# Designing a minibinder for a PIN-like domain

The target is a PIN-like domain-containing protein from Pseudomonadota.

Target sequence: MKHYLIDYENIQPNDFNRLNPNQCQIWLFVGKNQTTLPISFSEAQAQFGKAFHLIQVPKSGKNALDFILSSEMGRIIENNPNDEFLIVSKDAGFDVLIEYYQQQVKSIQRVGHANNIQLDNTKHKKRLSIIDMLSLALLPKVKQSYHKMPEHCLPKSQKSLMNFILSILKNELKDYDDEYKQYICQKLANQFI

Starting minibinder: MSSNGLNLVIAVLRNKKTGDLSFKPILVIGDGFPEEPAKKEAEKIAKENPDYEVPQLLAYDPEEEEVYVYDPAKKKLTTYSKEEYLKKVR

Co-folded model of the target and the binder:
Amino acid sequence: MKHYLIDYENIQPNDFNRLNPNQCQIWLFVGKNQTTLPISFSEAQAQFGKAFHLIQVPKSGKNALDFILSSEMGRIIENNPNDEFLIVSKDAGFDVLIEYYQQQVKSIQRVGHANNIQLDNTKHKKRLSIIDMLSLALLPKVKQSYHKMPEHCLPKSQKSLMNFILSILKNELKDYDDEYKQYICQKLANQFI
Amino acid sequence: MSSNGLNLVIAVLRNKKTGDLSFKPILVIGDGFPEEPAKKEAEKIAKENPDYEVPQLLAYDPEEEEVYVYDPAKKKLTTYSKEEYLKKVR
């Protein structure tokens, strides 16, 4: 198992798509004032599950993240003595930890870049959690339009219901490709009936 | 060790002139629904999109199957089970 301890105040990966969830643990350390992360991290949370750890530093201050990362690293090593460890930061101050642990663990090092973590050419992919949320957000508009129709005009099949939903949401879905539109309309149709 | 909530939030944007909806996903750090970070991001979105208003923010927790609906104008968070939400909009 390989543990990536990421100093997000220093190095901000765009994604984790080079990492294998079955072989890697991600420990992301963020400052107190970090309130959002890139939307691509929702895929990392879904793919890694319990192997994705977010630690927000509880207070701002000089070296506050460094102290929390160092403390957590000691605990992670104690719980995983035969694993490998990687500090992701340009801050050479972490090299004191490398020297302290170097003869106590199998492998420990620091890297000053995210090149072995992120893929760099990421395209937006479908995300099931985003589709679920979009369908929930769009459902009231679809229900309102459905309930305005006379009963004899209502769609009678799943396909006719999806076509009705697509026509109602024409403007809301215009920026998505046809495959994504179909998937959202399918989700809405399933929740509608 | 701490595995904090990483919350996917959808800002629902409504065109003031046409009523058409648009959606902006935001990944917000916090336990539960993080009202202040989500409100700050909604204000940023509204500034960047002056023809739009943000009547609500929506989040879904798939593990608990809960829907969070935040009204930024009223500063009110309402939590539904998924089943309650689906019944509410029927």

Every structure and binding outcome described here is computed, and none has been measured.

## Variant 1

Q: Up, down or flat: where does predicted binding go after p.Ser2Ile + p.Ala59Val + p.Tyr85Gln in the binder?

A: Down, so the starting design stays. Tyr85, in the binder's second helix, rests against target Leu136 and hydrogen-bonds to its backbone. Strand residue Ala59 only grazes target Met133, and loop residue Ser2 has no steady contact. The variant cannot be placed reliably on the target. Losing the aromatic ring is a plausible cause, but the substitutions are not tested separately.

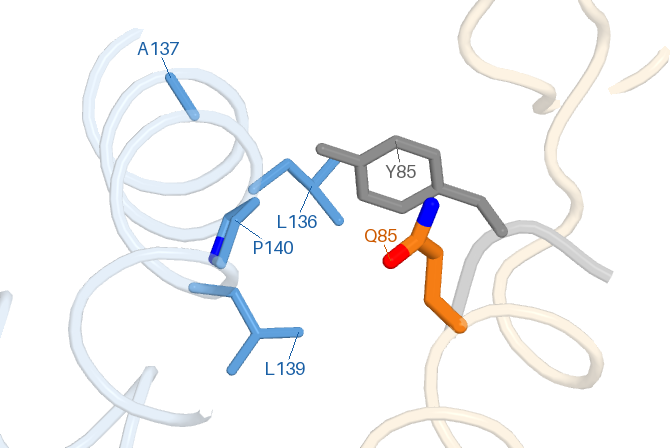
Binder p.Tyr85Gln overlaid on the earlier design's pose, with the old side chain gray, the new one orange, and target Leu136, Ala137, Leu139 and Pro140 blue. Throughout, dashed lines are the polar contacts of just the one model drawn; the description keeps to bonds found in a majority of the models.

## Variant 2

Q: What is the impact of p.Asn4Lys on predicted binding strength?

A: It increases, making this the best design so far. In the binder's opening loop, Asn4 only brushes target Leu54. Lys4 forms a backbone-to-backbone hydrogen bond with that residue and lies against both it and target Gln56. Binder Ser3 also gains a hydrogen bond to the Leu54 backbone. Lysine's long side chain may help settle the loop along the target strand.

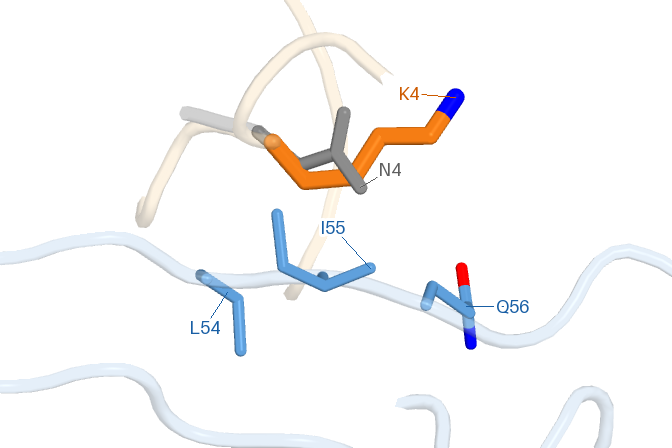
Binder p.Asn4Lys beside target Leu54, Ile55 and Gln56.

## Variant 3

Q: True or false: p.Ile29Ser + p.Tyr85Phe would boost predicted affinity.

A: False; predicted affinity falls sharply, and neither substitution is kept. Ile29, on the binder's second strand, nestles among target Gln34, Thr35, Thr36, Leu37 and Leu54, with a backbone hydrogen bond to Thr35. Serine removes most of that nonpolar bulk, while Phe85 lacks the hydroxyl that bonds to target Leu136. Either loss could matter, and no dependable bound structure emerges.

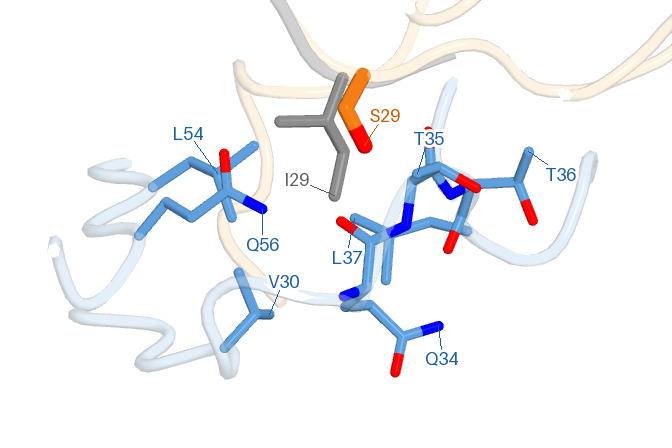
Binder p.Ile29Ser overlaid on the earlier design's pose, near target Gln34, Thr35, Leu37 and Leu54.

## Variant 4

Q: Is the binder predicted to be worse after p.Ile10Ala than the best design so far?

A: No, it is predicted to bind about the same, and the substitution is not adopted here. Ile10, on the binder's first strand, touches target Met133 and Leu134, whereas alanine reaches only Met133. Gains elsewhere may compensate: binder Gly19 hydrogen-bonds to target Gln144, binder Asp20 forms a salt bridge with target Lys148, and binder Leu21 meets target Pro140.

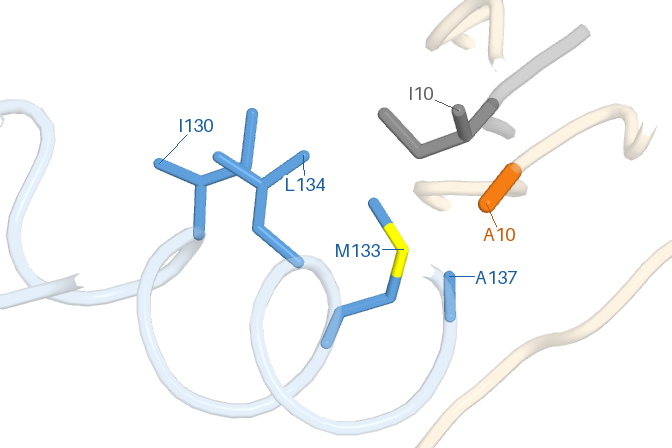
Binder p.Ile10Ala beside target Ile130, Met133, Leu134 and Ala137.

## Variant 5

Q: Is the p.Leu27Pro + p.Tyr85Asn + p.Val89Ile variant expected to bind worse than the best design so far?

A: Yes, far worse, and it is dropped. Binder Leu27, on the second strand, pairs its backbone with target Leu37 and also touches target Ile39, Phe41 and Ser42. In the second helix, Tyr85 and Val89 cover target Leu136, Leu139 and Pro140. The new contacts are too uncertain to describe. Proline is a likely culprit because it lacks a backbone NH and disrupts strands, though the helix substitutions may contribute.

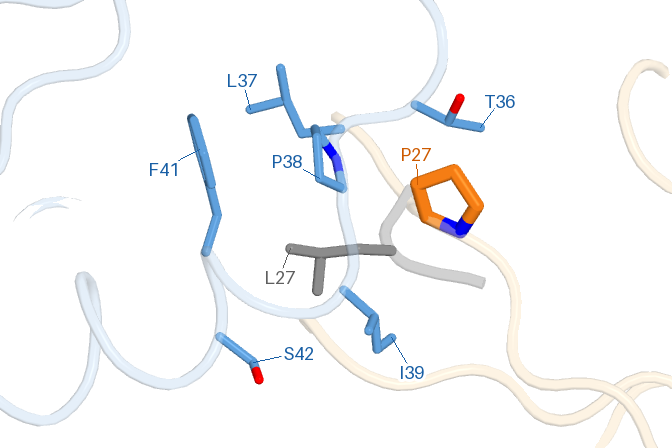
Binder p.Leu27Pro overlaid on the earlier design's pose, near target Leu37, Ile39, Phe41 and Ser42.

## Variant 6

Q: Is modelled binding up, down or flat after p.Ser3Glu + p.Leu58Phe + p.Glu84Asp?

A: Up, and all three carry forward. On the binder's third strand, Leu58 touches only target Ala137, while the broader Phe58 also reaches Met133 and Leu136. Binder Glu3 trades serine's bond to the target Leu54 backbone for a hydrogen bond and packing with target His53. Helix position 84 has no steady contact either way.

Elsewhere, binder Lys24 gains a salt bridge with target Asp175, while binder Leu6, Leu8 and Leu27 lose some packing. Phe58 and Glu3 are both plausible contributors, but neither is isolated.

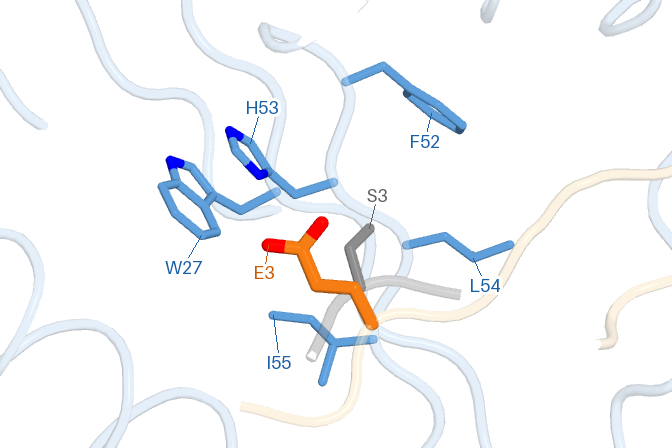
Binder p.Ser3Glu beside target Trp27, His53, Leu54 and Ile55.

## Variant 7

Q: How does p.Tyr60Val affect computed binding strength?

A: It decreases greatly, so Tyr60 stays. This third-strand tyrosine spans target Met133 and Leu136, but the shorter valine reaches only Met133. The binder also loses Phe23's backbone hydrogen bond to target Tyr176 and Lys24's salt bridge, while Met1 and Leu6 gain some packing. The ring probably helps seat the binder against the nonpolar face of the target helix.

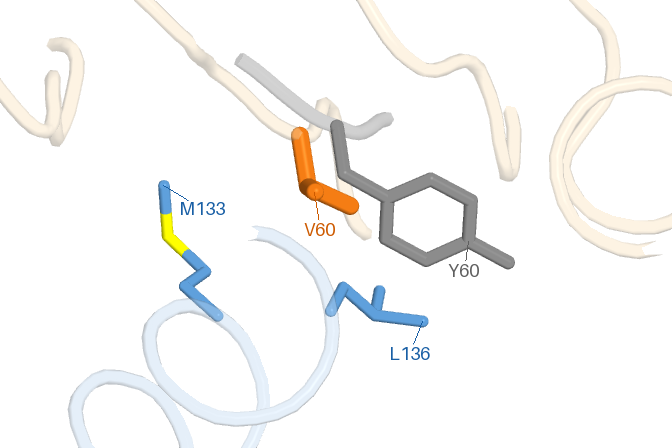
Binder p.Tyr60Val beside target Met133 and Leu136.

## Variant 8

Q: True or false: p.Val9Ile + p.Phe23Tyr would raise predicted affinity.

A: True, and this becomes the best design so far. On the binder's second strand, Tyr23 keeps phenylalanine's contacts with target Ala137, Leu138, Glu172 and Tyr176, and adds Leu134. On the first strand, Val9 skims target Met133, while Ile9 has no steady contact. Binder Met1 also settles against target Ile55 and Glu72. A ring with a polar tip may suit the mixed surroundings of position 23, although Ile9 could help indirectly.

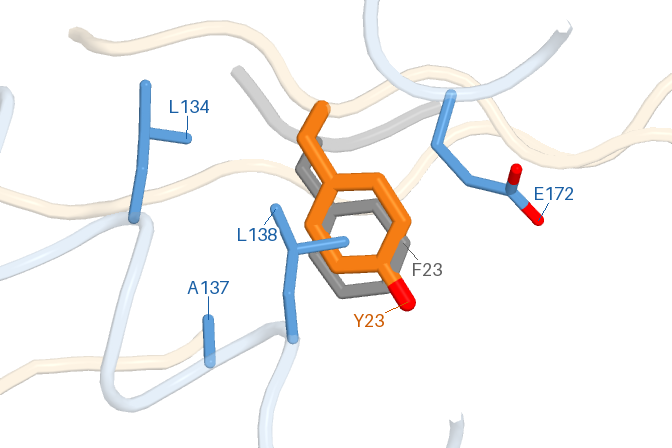
Binder p.Phe23Tyr beside target Leu134, Ala137, Leu138 and Glu172.

## Variant 9

Q: After p.Ile10Phe + p.Leu27Phe, is this a worse predicted binder than the best design so far?

A: Yes, much worse, and both are discarded. Binder Ile10 sits against target Met133 and Leu134, and binder Leu27 fits beside target Ile39, Phe41 and Ser42 while bonding to the Leu37 backbone. With both phenylalanines, the binder finds no convincing bound position. One or both rings may be too bulky for the space between the binder's sheet and the target.

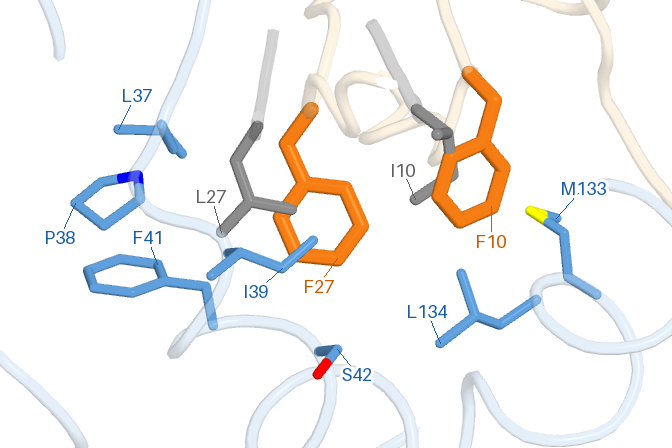
Binder p.Ile10Phe + p.Leu27Phe with target Leu37, Ile39, Phe41, Ser42, Met133 and Leu134.

## Variant 10

Q: Is the p.Glu3Trp variant modelled as worse at binding than the best design so far?

A: Yes, by a wide margin, so Glu3 stays. Glutamate touches and hydrogen-bonds to target His53, whereas tryptophan lies against target Ile55 and Glu72. Binder Met1 loses its contacts with those same residues, and binder Lys24 loses its salt bridge. The large ring seems to give up a polar contact only to displace a neighbour.

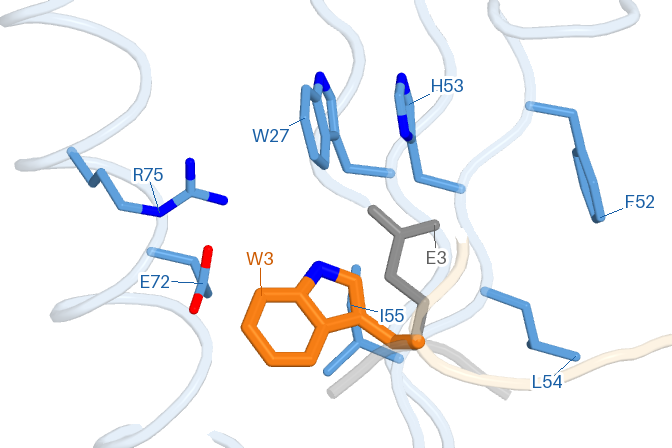
Binder p.Glu3Trp beside target His53, Ile55, Glu72 and Arg75.

## Variant 11

Q: Up, down or flat: predicted binding after p.Leu21Met + p.Pro25Lys + p.Arg90Ala?

A: Far down, and none is kept. Pro25, on the binder's second strand, touches target Ile39 and Ile130. Lysine keeps Ile39, loses Ile130 and hydrogen-bonds to target Tyr176. On the same strand, Met21 replaces leucine's faint contacts with a backbone hydrogen bond to target Lys141. At the binder's tail, Arg90 grazes target Lys143 and His147, and alanine only the latter.

Binder Leu6 gains contacts, while Met1, Leu8 and Tyr23 lose some. Placing a charge beside nonpolar isoleucines may be costly, but the other substitutions could share the blame.

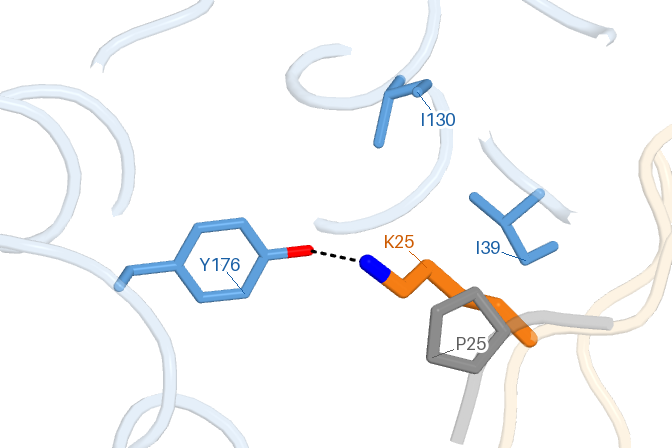
Binder p.Pro25Lys beside target Ile39, Ile130 and Tyr176.

## Variant 12

Q: What does p.Glu3Ser + p.Phe58Tyr + p.Thr79Ile do to expected binding strength?

A: It decreases, leaving the best design so far unchanged. Binder Ser3 gives up target His53 and returns to the Leu54 backbone. Binder Tyr58 keeps target Ala137 but loses Met133 and Leu136, perhaps because a hydroxyl fits poorly on that greasy patch. Position 79, on the fifth strand, has no steady contact before or after. Contacts gained in variant 6 are undone together, so their separate value remains unknown.

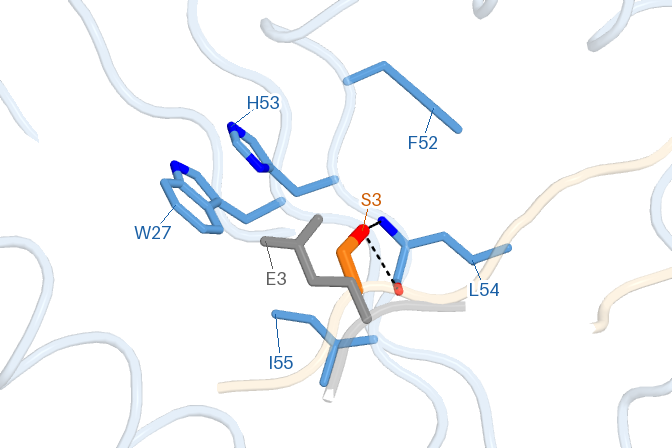
Binder p.Glu3Ser beside target Trp27, His53, Leu54 and Ile55.

## Variant 13

Q: True or false: p.Pro25Phe would improve modelled affinity.

A: False; modelled affinity drops steeply, and Pro25 stays. Phenylalanine leaves proline's site on target Ile39 and Ile130 and meets Leu134 and Glu172 instead. Its binder neighbours Tyr23 and Lys24 lose their links to target Tyr176 and Asp175, and new contacts elsewhere do not make up the difference. Being nonpolar is apparently not enough here, and proline's compact shape may be what fits.

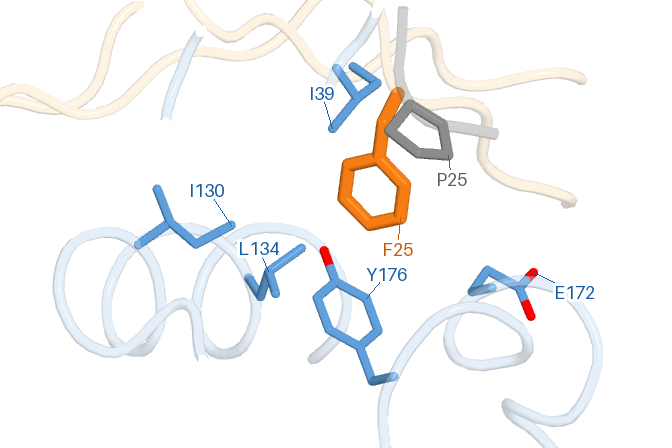
Binder p.Pro25Phe among target Ile39, Ile130, Leu134, Glu172 and Tyr176.

## Variant 14

Q: Does p.Lys4Phe + p.Leu21Asn leave a worse predicted binder than the best design so far?

A: Yes, it is predicted to bind worse and is set aside. Binder Phe4 keeps the backbone hydrogen bond with target Leu54 and the contact with Gln56, but loses lysine's packing against Leu54. Binder Asn21, like leucine, only brushes target Asn171 and Glu172. A flexible chain at position 4 may follow the target strand better than a rigid ring, though an effect of Asn21 cannot be excluded.

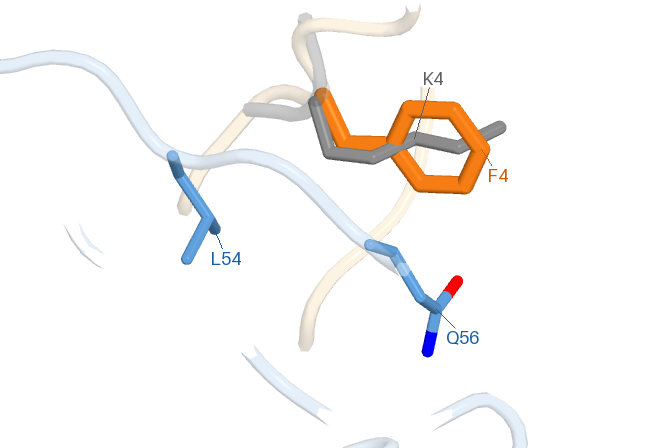
Binder p.Lys4Phe beside target Leu54 and Gln56.

## Variant 15

Q: Is p.Ile10Ala, on the current background, predicted to bind worse than the best design so far?

A: No, it is predicted to bind better, and it is kept. Alanine again retains target Met133 and gives up Leu134. This time binder Leu6 gains packing with target Leu54, and binder Arg90 gains a backbone hydrogen bond to target His147.

The same substitution makes little difference in variant 4, and the local contacts do not explain the contrast. With binder Phe58 and Tyr23 now covering the same target helix, a smaller residue may let the interface settle more comfortably.

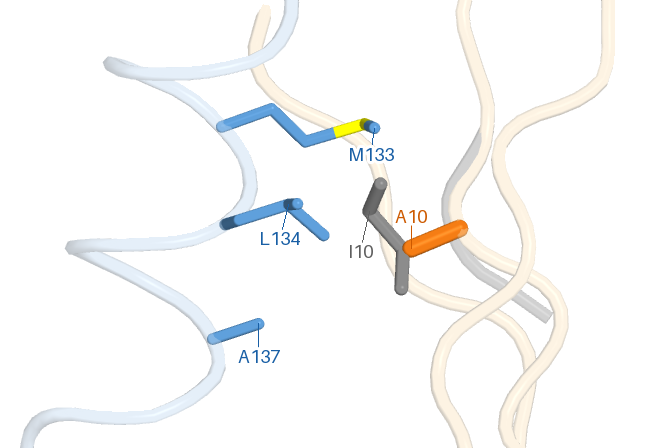
Binder p.Ile10Ala beside target Met133, Leu134 and Ala137.

## The final design

Variant 15 is the best overall, with a confidently modelled interface and far better predicted binding than the start. It carries p.Ser3Glu + p.Asn4Lys + p.Val9Ile + p.Ile10Ala + p.Phe23Tyr + p.Leu58Phe + p.Glu84Asp.

Final sequence: MSEKGLNLIAAVLRNKKTGDLSYKPILVIGDGFPEEPAKKEAEKIAKENPDYEVPQLFAYDPEEEEVYVYDPAKKKLTTYSKEDYLKKVR

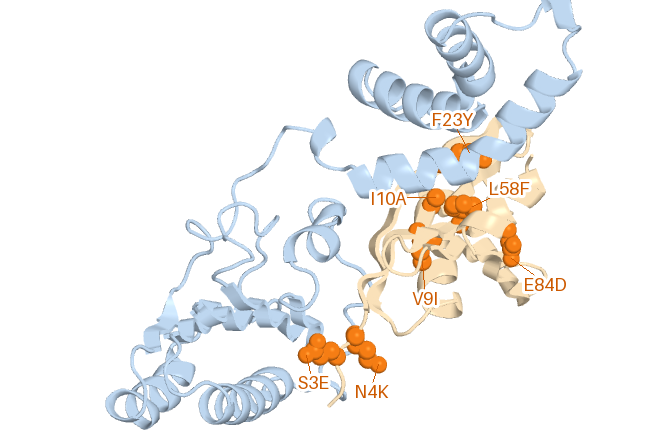
The whole final complex, with the target pale blue, the binder pale orange and side chains that differ from the start as orange spheres.

## What this target wants from a binder

The predictions favor aromatic and nonpolar cover for the target stretch from Met133 to Pro140, supplied by binder Tyr23, Phe58, Tyr60, Tyr85 and Val89. The evidence is clearest for Tyr60, where valine alone is very costly. Every variant replacing Tyr85 fares worse, though always alongside other substitutions. At binder position 10, a small alanine is favored in the later background.

Around target Thr35 to Ser42, they favor backbone pairing and aliphatic packing from binder Leu27 and Ile29, with compact Pro25 bridging target Ile39 and Ile130. Binder Leu6 and Leu8 add further nonpolar contacts.

Along target His53 to Gln56, they favor long, flexible polar residues: binder Lys4 and, less certainly, Glu3. The salt bridge from binder Lys24 to target Asp175 also looks worth preserving, as several poor variants lose it.

The predictions argue against bulky rings at binder positions 3 and 25 and against shrinking Tyr60. On the weaker evidence of combined substitutions, they also disfavor phenylalanine at 4, 10 or 27, lysine at 25, proline at 27, serine at 29 and tyrosine at 58.